# Substitutions in a minibinder against a Caenorhabditis elegans glutaredoxin domain-containing protein

Target sequence: MGGVTSKVNVDVVQEQVKKDPVVMYTKTSCTFCNRAKDLFSDVRVAYKEVNLDTLKASQPDDYLGIVNGLVYTTRQTSVPQIFVCGRFIGGYTELDALRNSGHLFEAIAQCTGENSPKE

Starting binder sequence: GEEEKEKFEKFVEILEDLFENGDIEEAKEQFLDTFLDDEDFDLKFAYDFMMFMGEFNGVSEAKVRRRFRIMSREYLRIKRRRQ

In silico complex, binder last:
Amino acid sequence: MGGVTSKVNVDVVQEQVKKDPVVMYTKTSCTFCNRAKDLFSDVRVAYKEVNLDTLKASQPDDYLGIVNGLVYTTRQTSVPQIFVCGRFIGGYTELDALRNSGHLFEAIAQCTGENSPKE
Amino acid sequence: GEEEKEKFEKFVEILEDLFENGDIEEAKEQFLDTFLDDEDFDLKFAYDFMMFMGEFNGVSEAKVRRRFRIMSREYLRIKRRRQ
């Protein structure tokens, strides 16, 4: 049957964002995703990338439910969408602000127990 | 809540049917039925989401914009009248 509840799969998104300290949803042609990756490289923070174009190719039957679950969760249709310790922090602008305020590593430490960046 | 999720699920269904079958008049009717009485409805988010889904369905941005204008037209006319 129907497809309405399976078309918005919030549970999978919640599981994905909790598996790694930093999870970022991206698309292949995405300028701000590249800026976020540069930021993470500059501060030496590891992240799990979930590329939505790759997800479409690898999971064609489940992909739309996951993407719709993401958009429902965050109310954002643009990428990047960045989660730290399971909490949605926003896109590049919010990540940059978090880095500049000095609170990025504190946010990550909530689920890793560390106050400094590691590989 | 659950009511908000159900409306979002209905919007997903409206868009999937539209992208698959091209029946813009049915989409227009269902859009109005779903959202006319929703005081928290965010039309800009609905537009952004349809553009997002159009990309994944291989529908050009111009075609998505035209379809969104048609789909939302009666909703907007009624809302302006209530102003």
């Amino acid at each position: 049957m129907g497809g309405v509840t399976s078309k918005v799969n919030v549970d999978v998104v919640q599981e994905q964002v909790k598996k790694d300290p930093v999870v970022m949803y991206t698309k292949t042609s995405c300028t701000f995703c590249n800026r976020a990756k540069d930021l993470f490289s500059d501060v030496r923070v590891a992240y799990k990338e979930v590329n939505l174009d790759t997800l479409k190719a690898s999971q064609p039957d489940d992909y739309l439910g996951i993407v719709n679950g993401l958009v429902y969760t965050t109310r954002q249709t643009s990428v990047p969408q960045i989660f730290v310790c399971g909490r949605f922090i926003g896109g590049y602008t919010e990540l940059d602000a978090l880095r500049n305020s000095g609170h990025l590593f504190e946010a990550i430490a909530q689920c890793t127990g560390e106050n400094s960046p590691k590989e | 809540g659950e009511e908000e999720k159900e409306k979002f699920e209905k919007f997903v269904e409206i868009l999937e049917d539209l992208f698959e079958n091209g029946d813009i008049e049915e989409a227009k009717e269902q859009f109005l039925d779903t959202f006319l009485d929703d005081e928290d409805f965010d039309l800009k988010f609905a537009y952004d989401f349809m553009m997002f889904m159009g990309e994944f369905n291989g529908v050009s941005e111009a075609k998505v914009r035209r379809r969104f204008r048609i789909m939302s037209r009666e909703y907007l006319r009624i809302k302006r009248r209530r102003q």

All structures and binding effects described here are computed rather than measured.

## Helix 1 and its neighbour on helix 3

Round 1 makes Glu4Phe/Phe45Ile in the binder. Glu4, on helix 1, grazes target Tyr72 and Arg75, while Phe45, on helix 3, packs against target Val71 and Arg75. Predicted affinity is far lower, and the starting design remains the running best. No reliable pose emerges, and the fault could lie with either substitution.

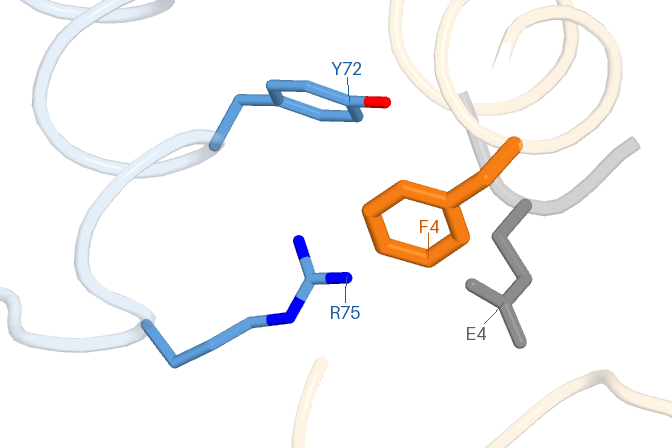
Glu4Phe near target Tyr72 and Arg75, with the old side chain in gray, the new one in orange and target residues in blue. Throughout, dashed lines are the polar contacts of just the one model drawn; some don't hold up in repeat predictions, and the text doesn't count them.

Round 2 tests Glu9Gln on helix 1, where the glutamate rests against target Val8. The substitution is predicted to be neutral and is not kept. Glutamine makes the same contact, suggesting that the negative charge matters little here.

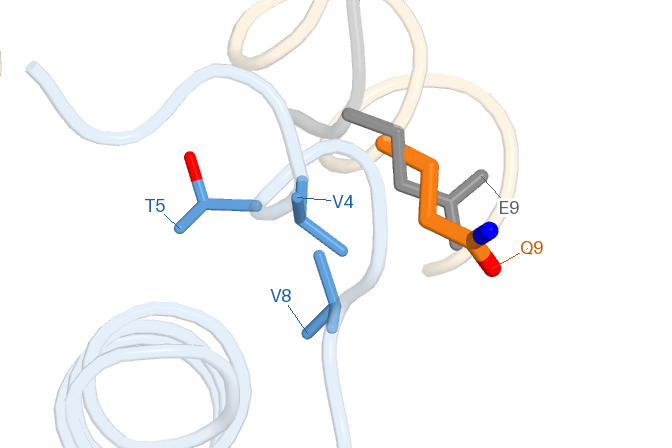
Glu9Gln with target Val4, Thr5 and Val8.

In round 3, Lys5Ala/Phe8Val shortens two helix 1 side chains. Both touch target Val8 and Tyr72, and Phe8 also reaches target Asn68. The pair is predicted to be strongly deleterious. The binder has no dependable placement, plausibly because so much nonpolar contact surface is removed at once.

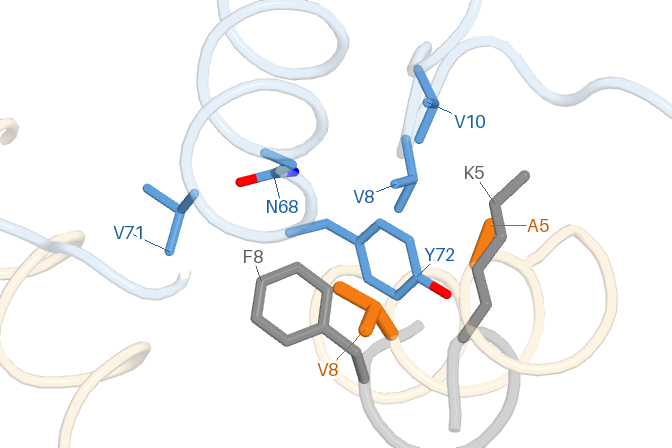
Lys5Ala/Phe8Val with target Val8, Val10, Asn68, Val71 and Tyr72.

Round 4 applies Phe8Asn alone, replacing the ring that sits among target Val8, Asn68 and Tyr72. Predicted affinity is much lower, with no trustworthy pose. A small polar amide is probably a poor replacement for a ring that covers valine and tyrosine side chains.

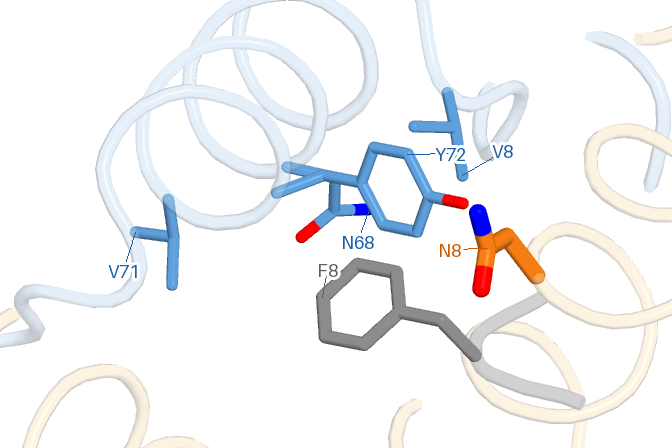
Phe8Asn with target Val8, Asn68, Val71 and Tyr72.

Round 5 moves along helix 1 with Val12Gln/Glu16Tyr. Val12 contacts target Lys7 and Asn68, and Glu16 forms a salt bridge with that lysine. Together they are predicted to be deleterious, so the starting design stands. Gln12 retains only Asn68, and Tyr16 lies against target Thr5. Both positions thus let go of Lys7, a likely cost that cannot be divided between them.

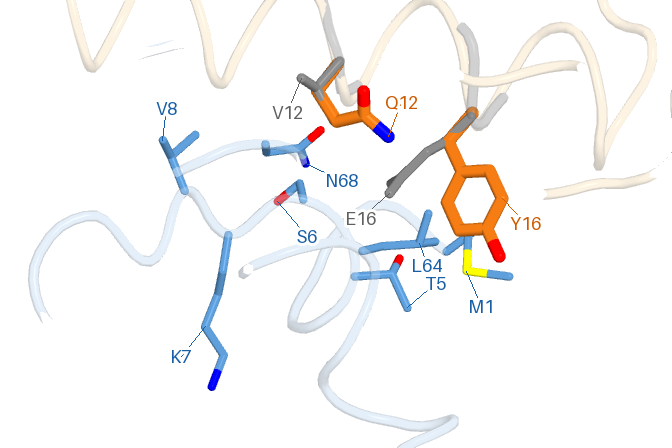
Val12Gln/Glu16Tyr with target Thr5, Lys7, Val8 and Asn68.

## The two helices around target Asn68 and Val71

Round 6 introduces Phe52Met on helix 3, where the ring packs against target Val67, Val71 and Thr77. Predicted affinity is higher, and this variant becomes the running best. Methionine keeps those partners. Nearby, binder Phe49 gains target Asn68, and binder Phe56 trades target Tyr63 for Val67. A flexible hydrophobic chain may help its neighbours settle in this setting, though the contacts give no clear explanation.

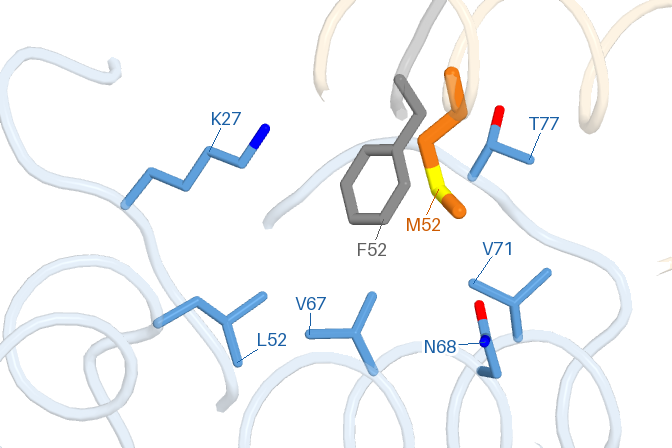
Phe52Met with target Val67, Val71 and Thr77.

Round 7 combines Lys5Leu/Phe49Met. In the running best, Lys5 touches target Val8, Val10 and Tyr72, with a backbone hydrogen bond to the tyrosine. Phe49, on helix 3, meets target Asn68 and Val71. The combination is predicted to be neutral and is set aside. Leu5 keeps its packing with Val8 and Tyr72 without the hydrogen bond, while Met49 touches Val71 and Thr77. Either both substitutions are tolerated or their effects cancel.

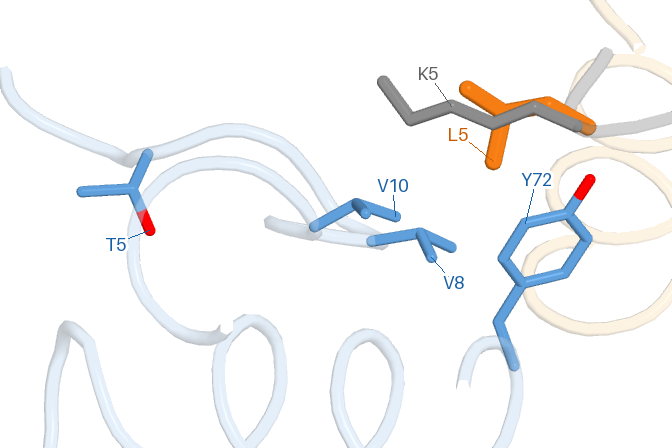
Lys5Leu with target Thr5, Val8, Val10 and Tyr72.

Val12Ala, in round 8, trims a side chain that now leans on target Lys7. Predicted affinity is lower. Alanine only brushes target Asn68, and binder Lys5 loses its backbone hydrogen bond. Valine's branches probably supply useful contact with the nonpolar stem of the target lysine.

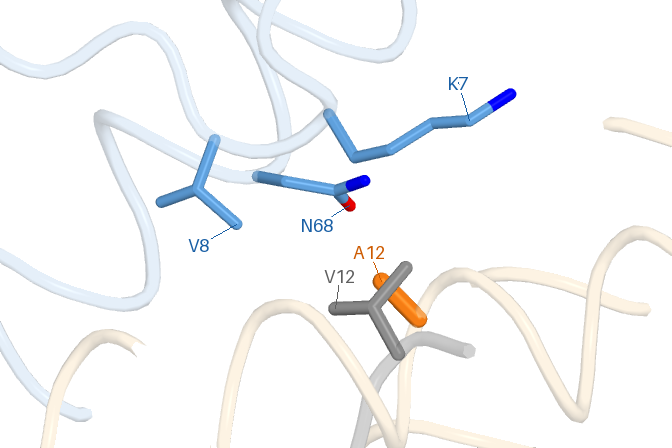
Val12Ala with target Lys7, Val8 and Asn68.

Round 9 tries Asp48Trp at a helix 3 position that scarcely reaches target Thr77. It is predicted to be strongly deleterious. Tryptophan makes equally little contact, so the contacts do not account for the drop. The lost charge or the exposure of a large nonpolar ring might contribute.

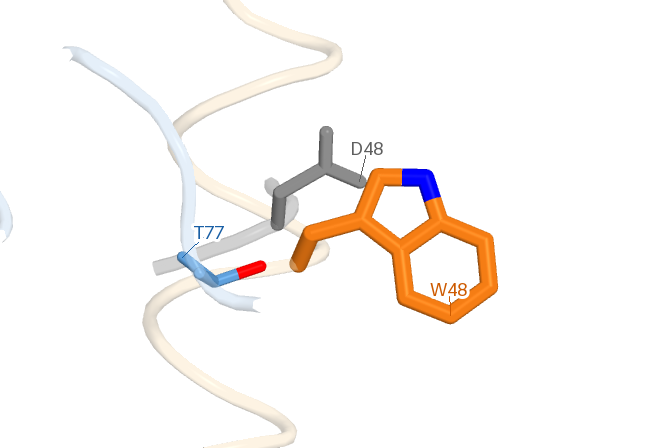
Asp48Trp beside target Thr77.

Round 10 makes Lys5Leu/Phe8Ile. Both original residues lie against target Val8 and Tyr72, with Lys5 also touching Val10 and Phe8 also touching Asn68. Predicted affinity is far lower, and the pose is undetermined. Because Leu5 appears in the neutral pair of round 7, Ile8 is the likelier cause, implying that hydrophobicity alone cannot replace the flat ring.

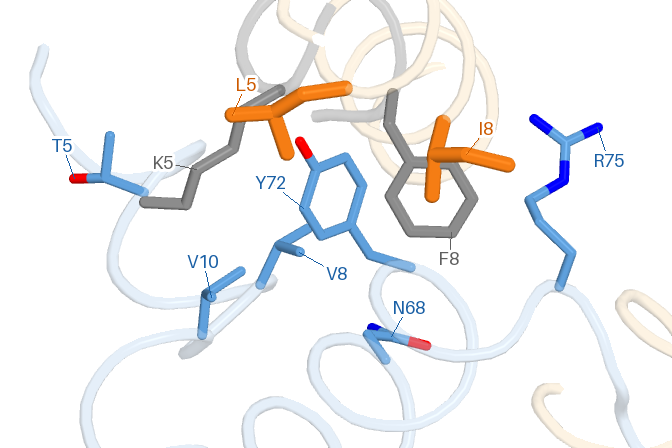
Lys5Leu/Phe8Ile with target Val8, Val10, Asn68 and Tyr72.

In round 11, Glu9Gln/Glu16Asp alters the residue touching target Val8 and the one paired with target Lys7. The result is a lower predicted affinity, although both the packing and the salt bridge survive. Glu9Gln alone is predicted to be neutral in the starting design, so suspicion falls on Asp16, whose shorter chain may meet the lysine less comfortably.

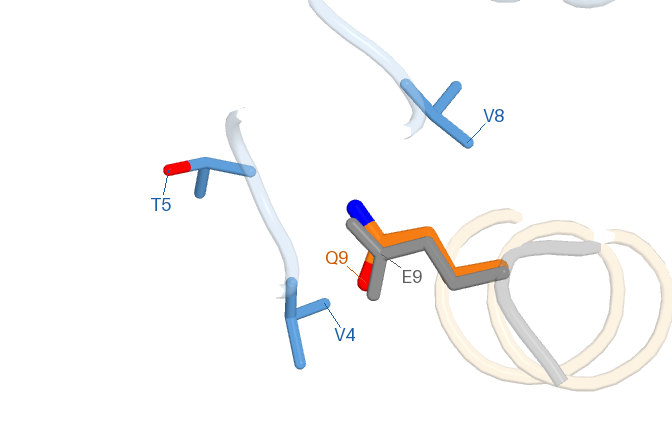
Glu9Gln with target Val4, Thr5 and Val8.

Round 12 tests Phe49Leu, changing the ring that contacts target Asn68 and Val71. This substitution is predicted to be deleterious. Leucine only skims those residues and target Thr77, while binder Gly1 and Lys5 lose their backbone hydrogen bonds to target Tyr72. The position seems to need reach, which phenylalanine and methionine offer more readily.

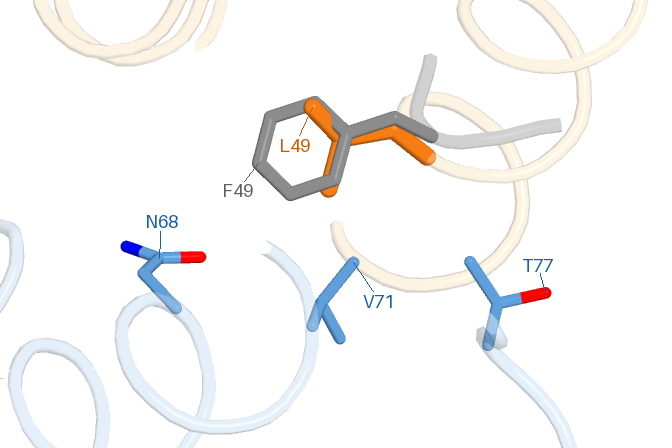
Phe49Leu with target Asn68, Val71 and Thr77.

Round 13 makes Phe8Thr, again at the ring among target Val8, Asn68 and Tyr72. Predicted affinity is much lower, and no credible pose is found. Valine, asparagine, isoleucine and threonine at this position all accompany an unresolved complex, consistent with Phe8 serving as an anchor.

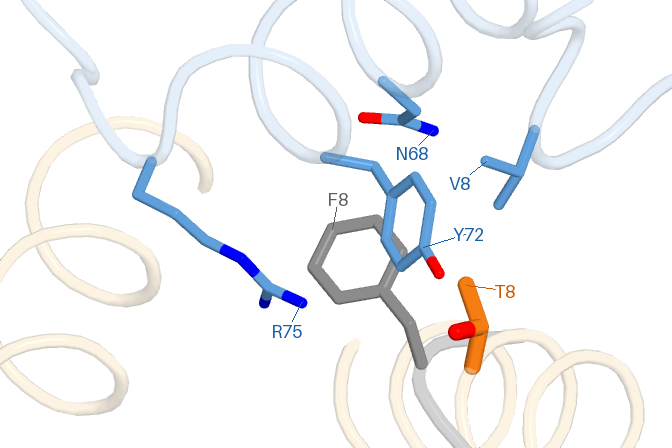
Phe8Thr, laid onto the earlier design's pose, with target Val8, Asn68, Tyr72 and Arg75.

Round 14 pairs Lys5Gln/Phe45Leu. Lys5 contacts target Val8, Val10 and Tyr72, and Phe45 spans target Val71 and Arg75. The pair is predicted to be deleterious. Gln5 keeps its Tyr72 contacts and hydrogen bonds to the backbone of Val8, but stops packing against either valine. Leu45 retains only Arg75. Both give up nonpolar contact, which the new hydrogen bond apparently does not repay.

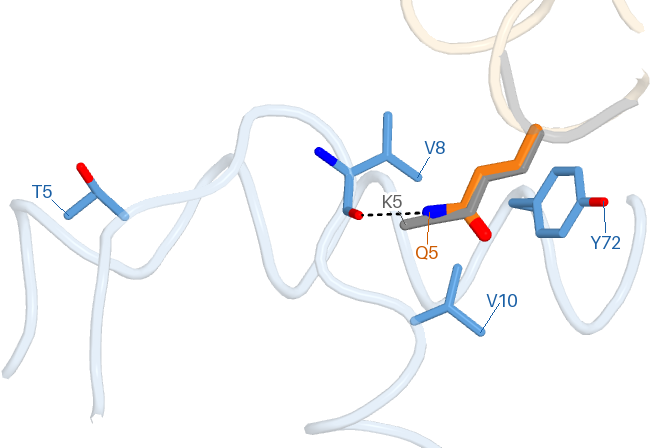
Lys5Gln with target Thr5, Val8, Val10 and Tyr72.

In round 15, Phe49Trp/Met52Asn replaces two residues that share target Val71. Phe49 also touches target Asn68, and Met52 touches target Val67 and Thr77. Predicted affinity is far lower, leaving the round 6 design as the running best. The binder shifts, with Trp49 hydrogen bonding to Asn68, and Asn52 to Thr77 and, through backbone, target Lys27. Position 52 leaves both valines, and binder Phe56 loses target Leu64 and Val67. The polar bonds seem a poor exchange for this packing, though neither substitution is tested alone.

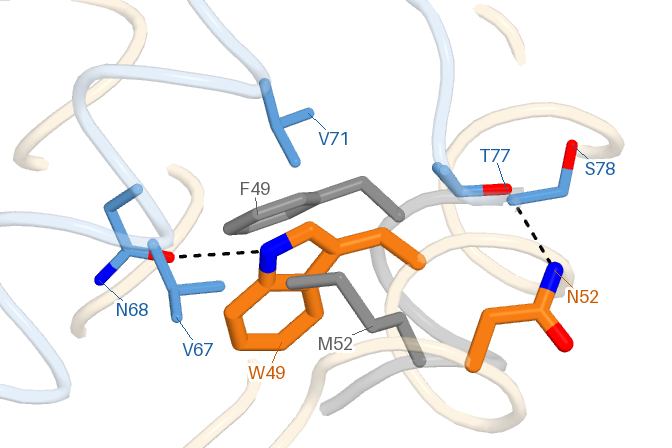
Phe49Trp/Met52Asn with target Val67, Asn68, Val71, Thr77 and Ser78.

## Helix 4

Round 16 examines Val64Thr on binder helix 4, where the valine has no persistent contact with the target. Predicted affinity is essentially unchanged, and the substitution is not retained. Threonine also stays clear of the target, and its similar shape presumably disturbs the binder little.

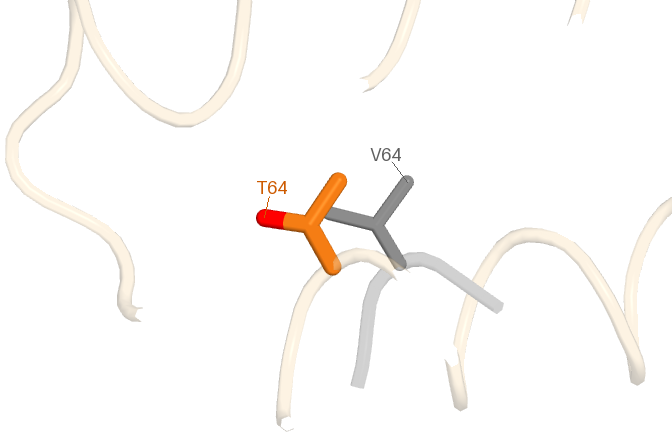
Val64Thr, with no target residue close enough to be drawn.

## Contacts near target Lys27 and the N-terminal loop

Round 17 makes Lys5Leu/Met52Phe. Lys5 sits against target Val8, Val10 and Tyr72, and Met52 against target Val67, Val71 and Thr77. The pair is predicted to be beneficial and becomes the running best. Leu5 packs with Val8 and Tyr72 and preserves the backbone hydrogen bond. The restored Phe52 keeps methionine's partners and adds target Lys27, while binder Phe45 and Asp48 gain Thr77.

This design differs from the start only by Lys5Leu, so leucine is favored over lysine when Phe52 is present. An uncharged hydrophobic side chain plausibly suits the valine and tyrosine better. Whether Phe52 or Met52 is the better companion for Leu5 is not tested directly.

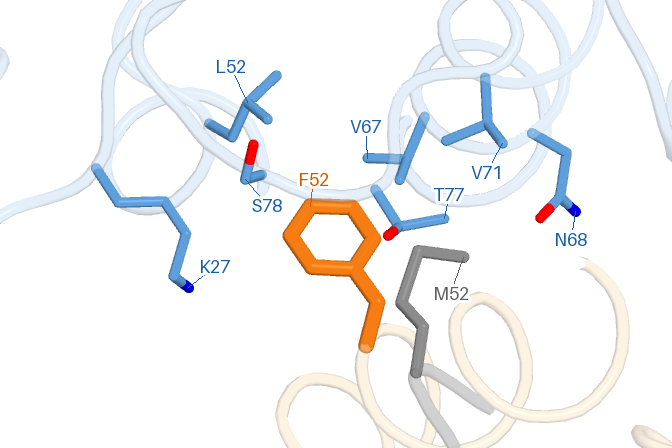
Met52Phe with target Lys27, Val67, Val71 and Thr77.

Round 18 introduces Phe49Asp/Phe52Tyr. Both rings contact target Val71, and Phe52 also meets target Lys27, Val67 and Thr77. These substitutions are predicted to be strongly deleterious. Asp49 makes only marginal contact, and Tyr52 keeps just Val67 and Thr77. Neither now covers Val71, suggesting that added charge or polarity is unwelcome on this nonpolar patch.

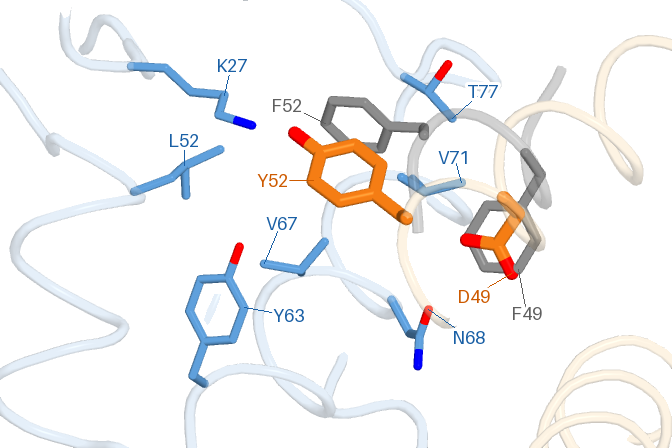
Phe49Asp/Phe52Tyr with target Lys27, Val67, Asn68, Val71 and Thr77.

Round 19 tests Glu9Ser/Glu55Gln. Glu9 touches target Val8, and Glu55, on helix 3, forms a salt bridge with target Lys27. Predicted affinity is higher, and both substitutions are carried forward. Ser9 packs against target Thr5 and hydrogen bonds to it, while Gln55 stays against Lys27 without the salt bridge. Binder Leu5 gains target Gly3, Thr5 and Val10. The small serine may let the target's N-terminal loop draw closer, but the two contributions are not separated.

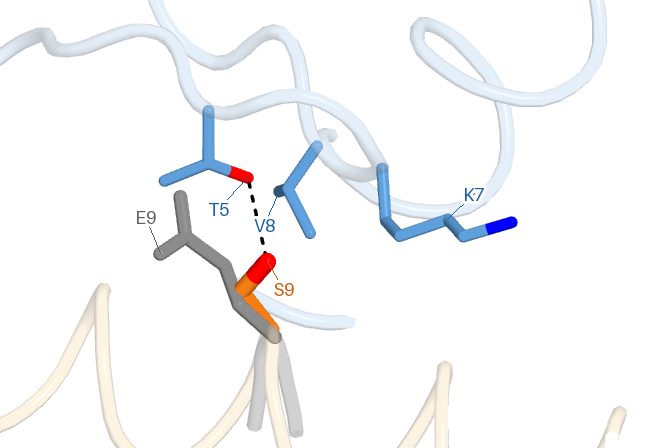
Glu9Ser with target Thr5, Lys7 and Val8.

## What the target asks of a binder

The overall best design carries Lys5Leu/Glu9Ser/Glu55Gln. Its predicted affinity is far higher than that of the start, and its interface is modelled with confidence.

Final binder sequence: GEEELEKFSKFVEILEDLFENGDIEEAKEQFLDTFLDDEDFDLKFAYDFMMFMGQFNGVSEAKVRRRFRIMSREYLRIKRRRQ

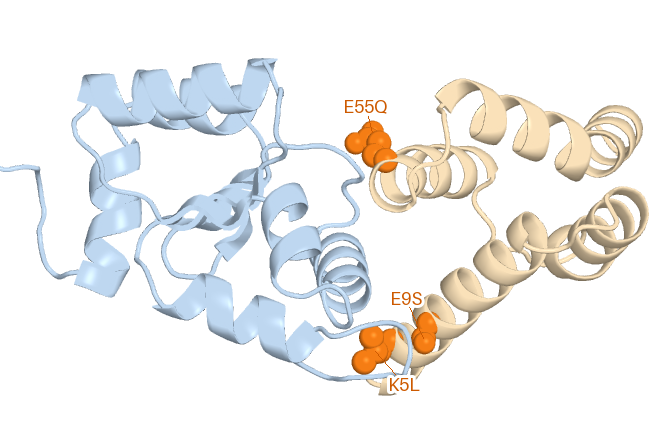
The final complex, with the target in pale blue, the binder in pale orange and side chains that differ from the start as orange spheres.

On binder helix 1, the predictions favor Phe8 against target Val8, Asn68, Val71 and Tyr72, with a hydrophobic Leu5 between the N-terminal loop and Tyr72. Val12 and the long acidic chain of Glu16 are preferred beside target Lys7. A small hydrogen-bonding Ser9 and a neutral Gln55 are favored as a pair, so the salt bridge to target Lys27 appears dispensable.

On binder helix 3, the predictions favor large nonpolar side chains over target Val67, Val71 and Thr77: phenylalanine at 45 and 49, and phenylalanine or methionine at 52. Binder Phe56 extends this surface toward target Tyr63, although it is never varied.

The predictions argue against replacing the Phe8 ring with smaller side chains, trimming Val12, or placing leucine at 49 or tryptophan at 48. They also disfavor combinations that make positions 49 and 52 more polar, even when new hydrogen bonds form.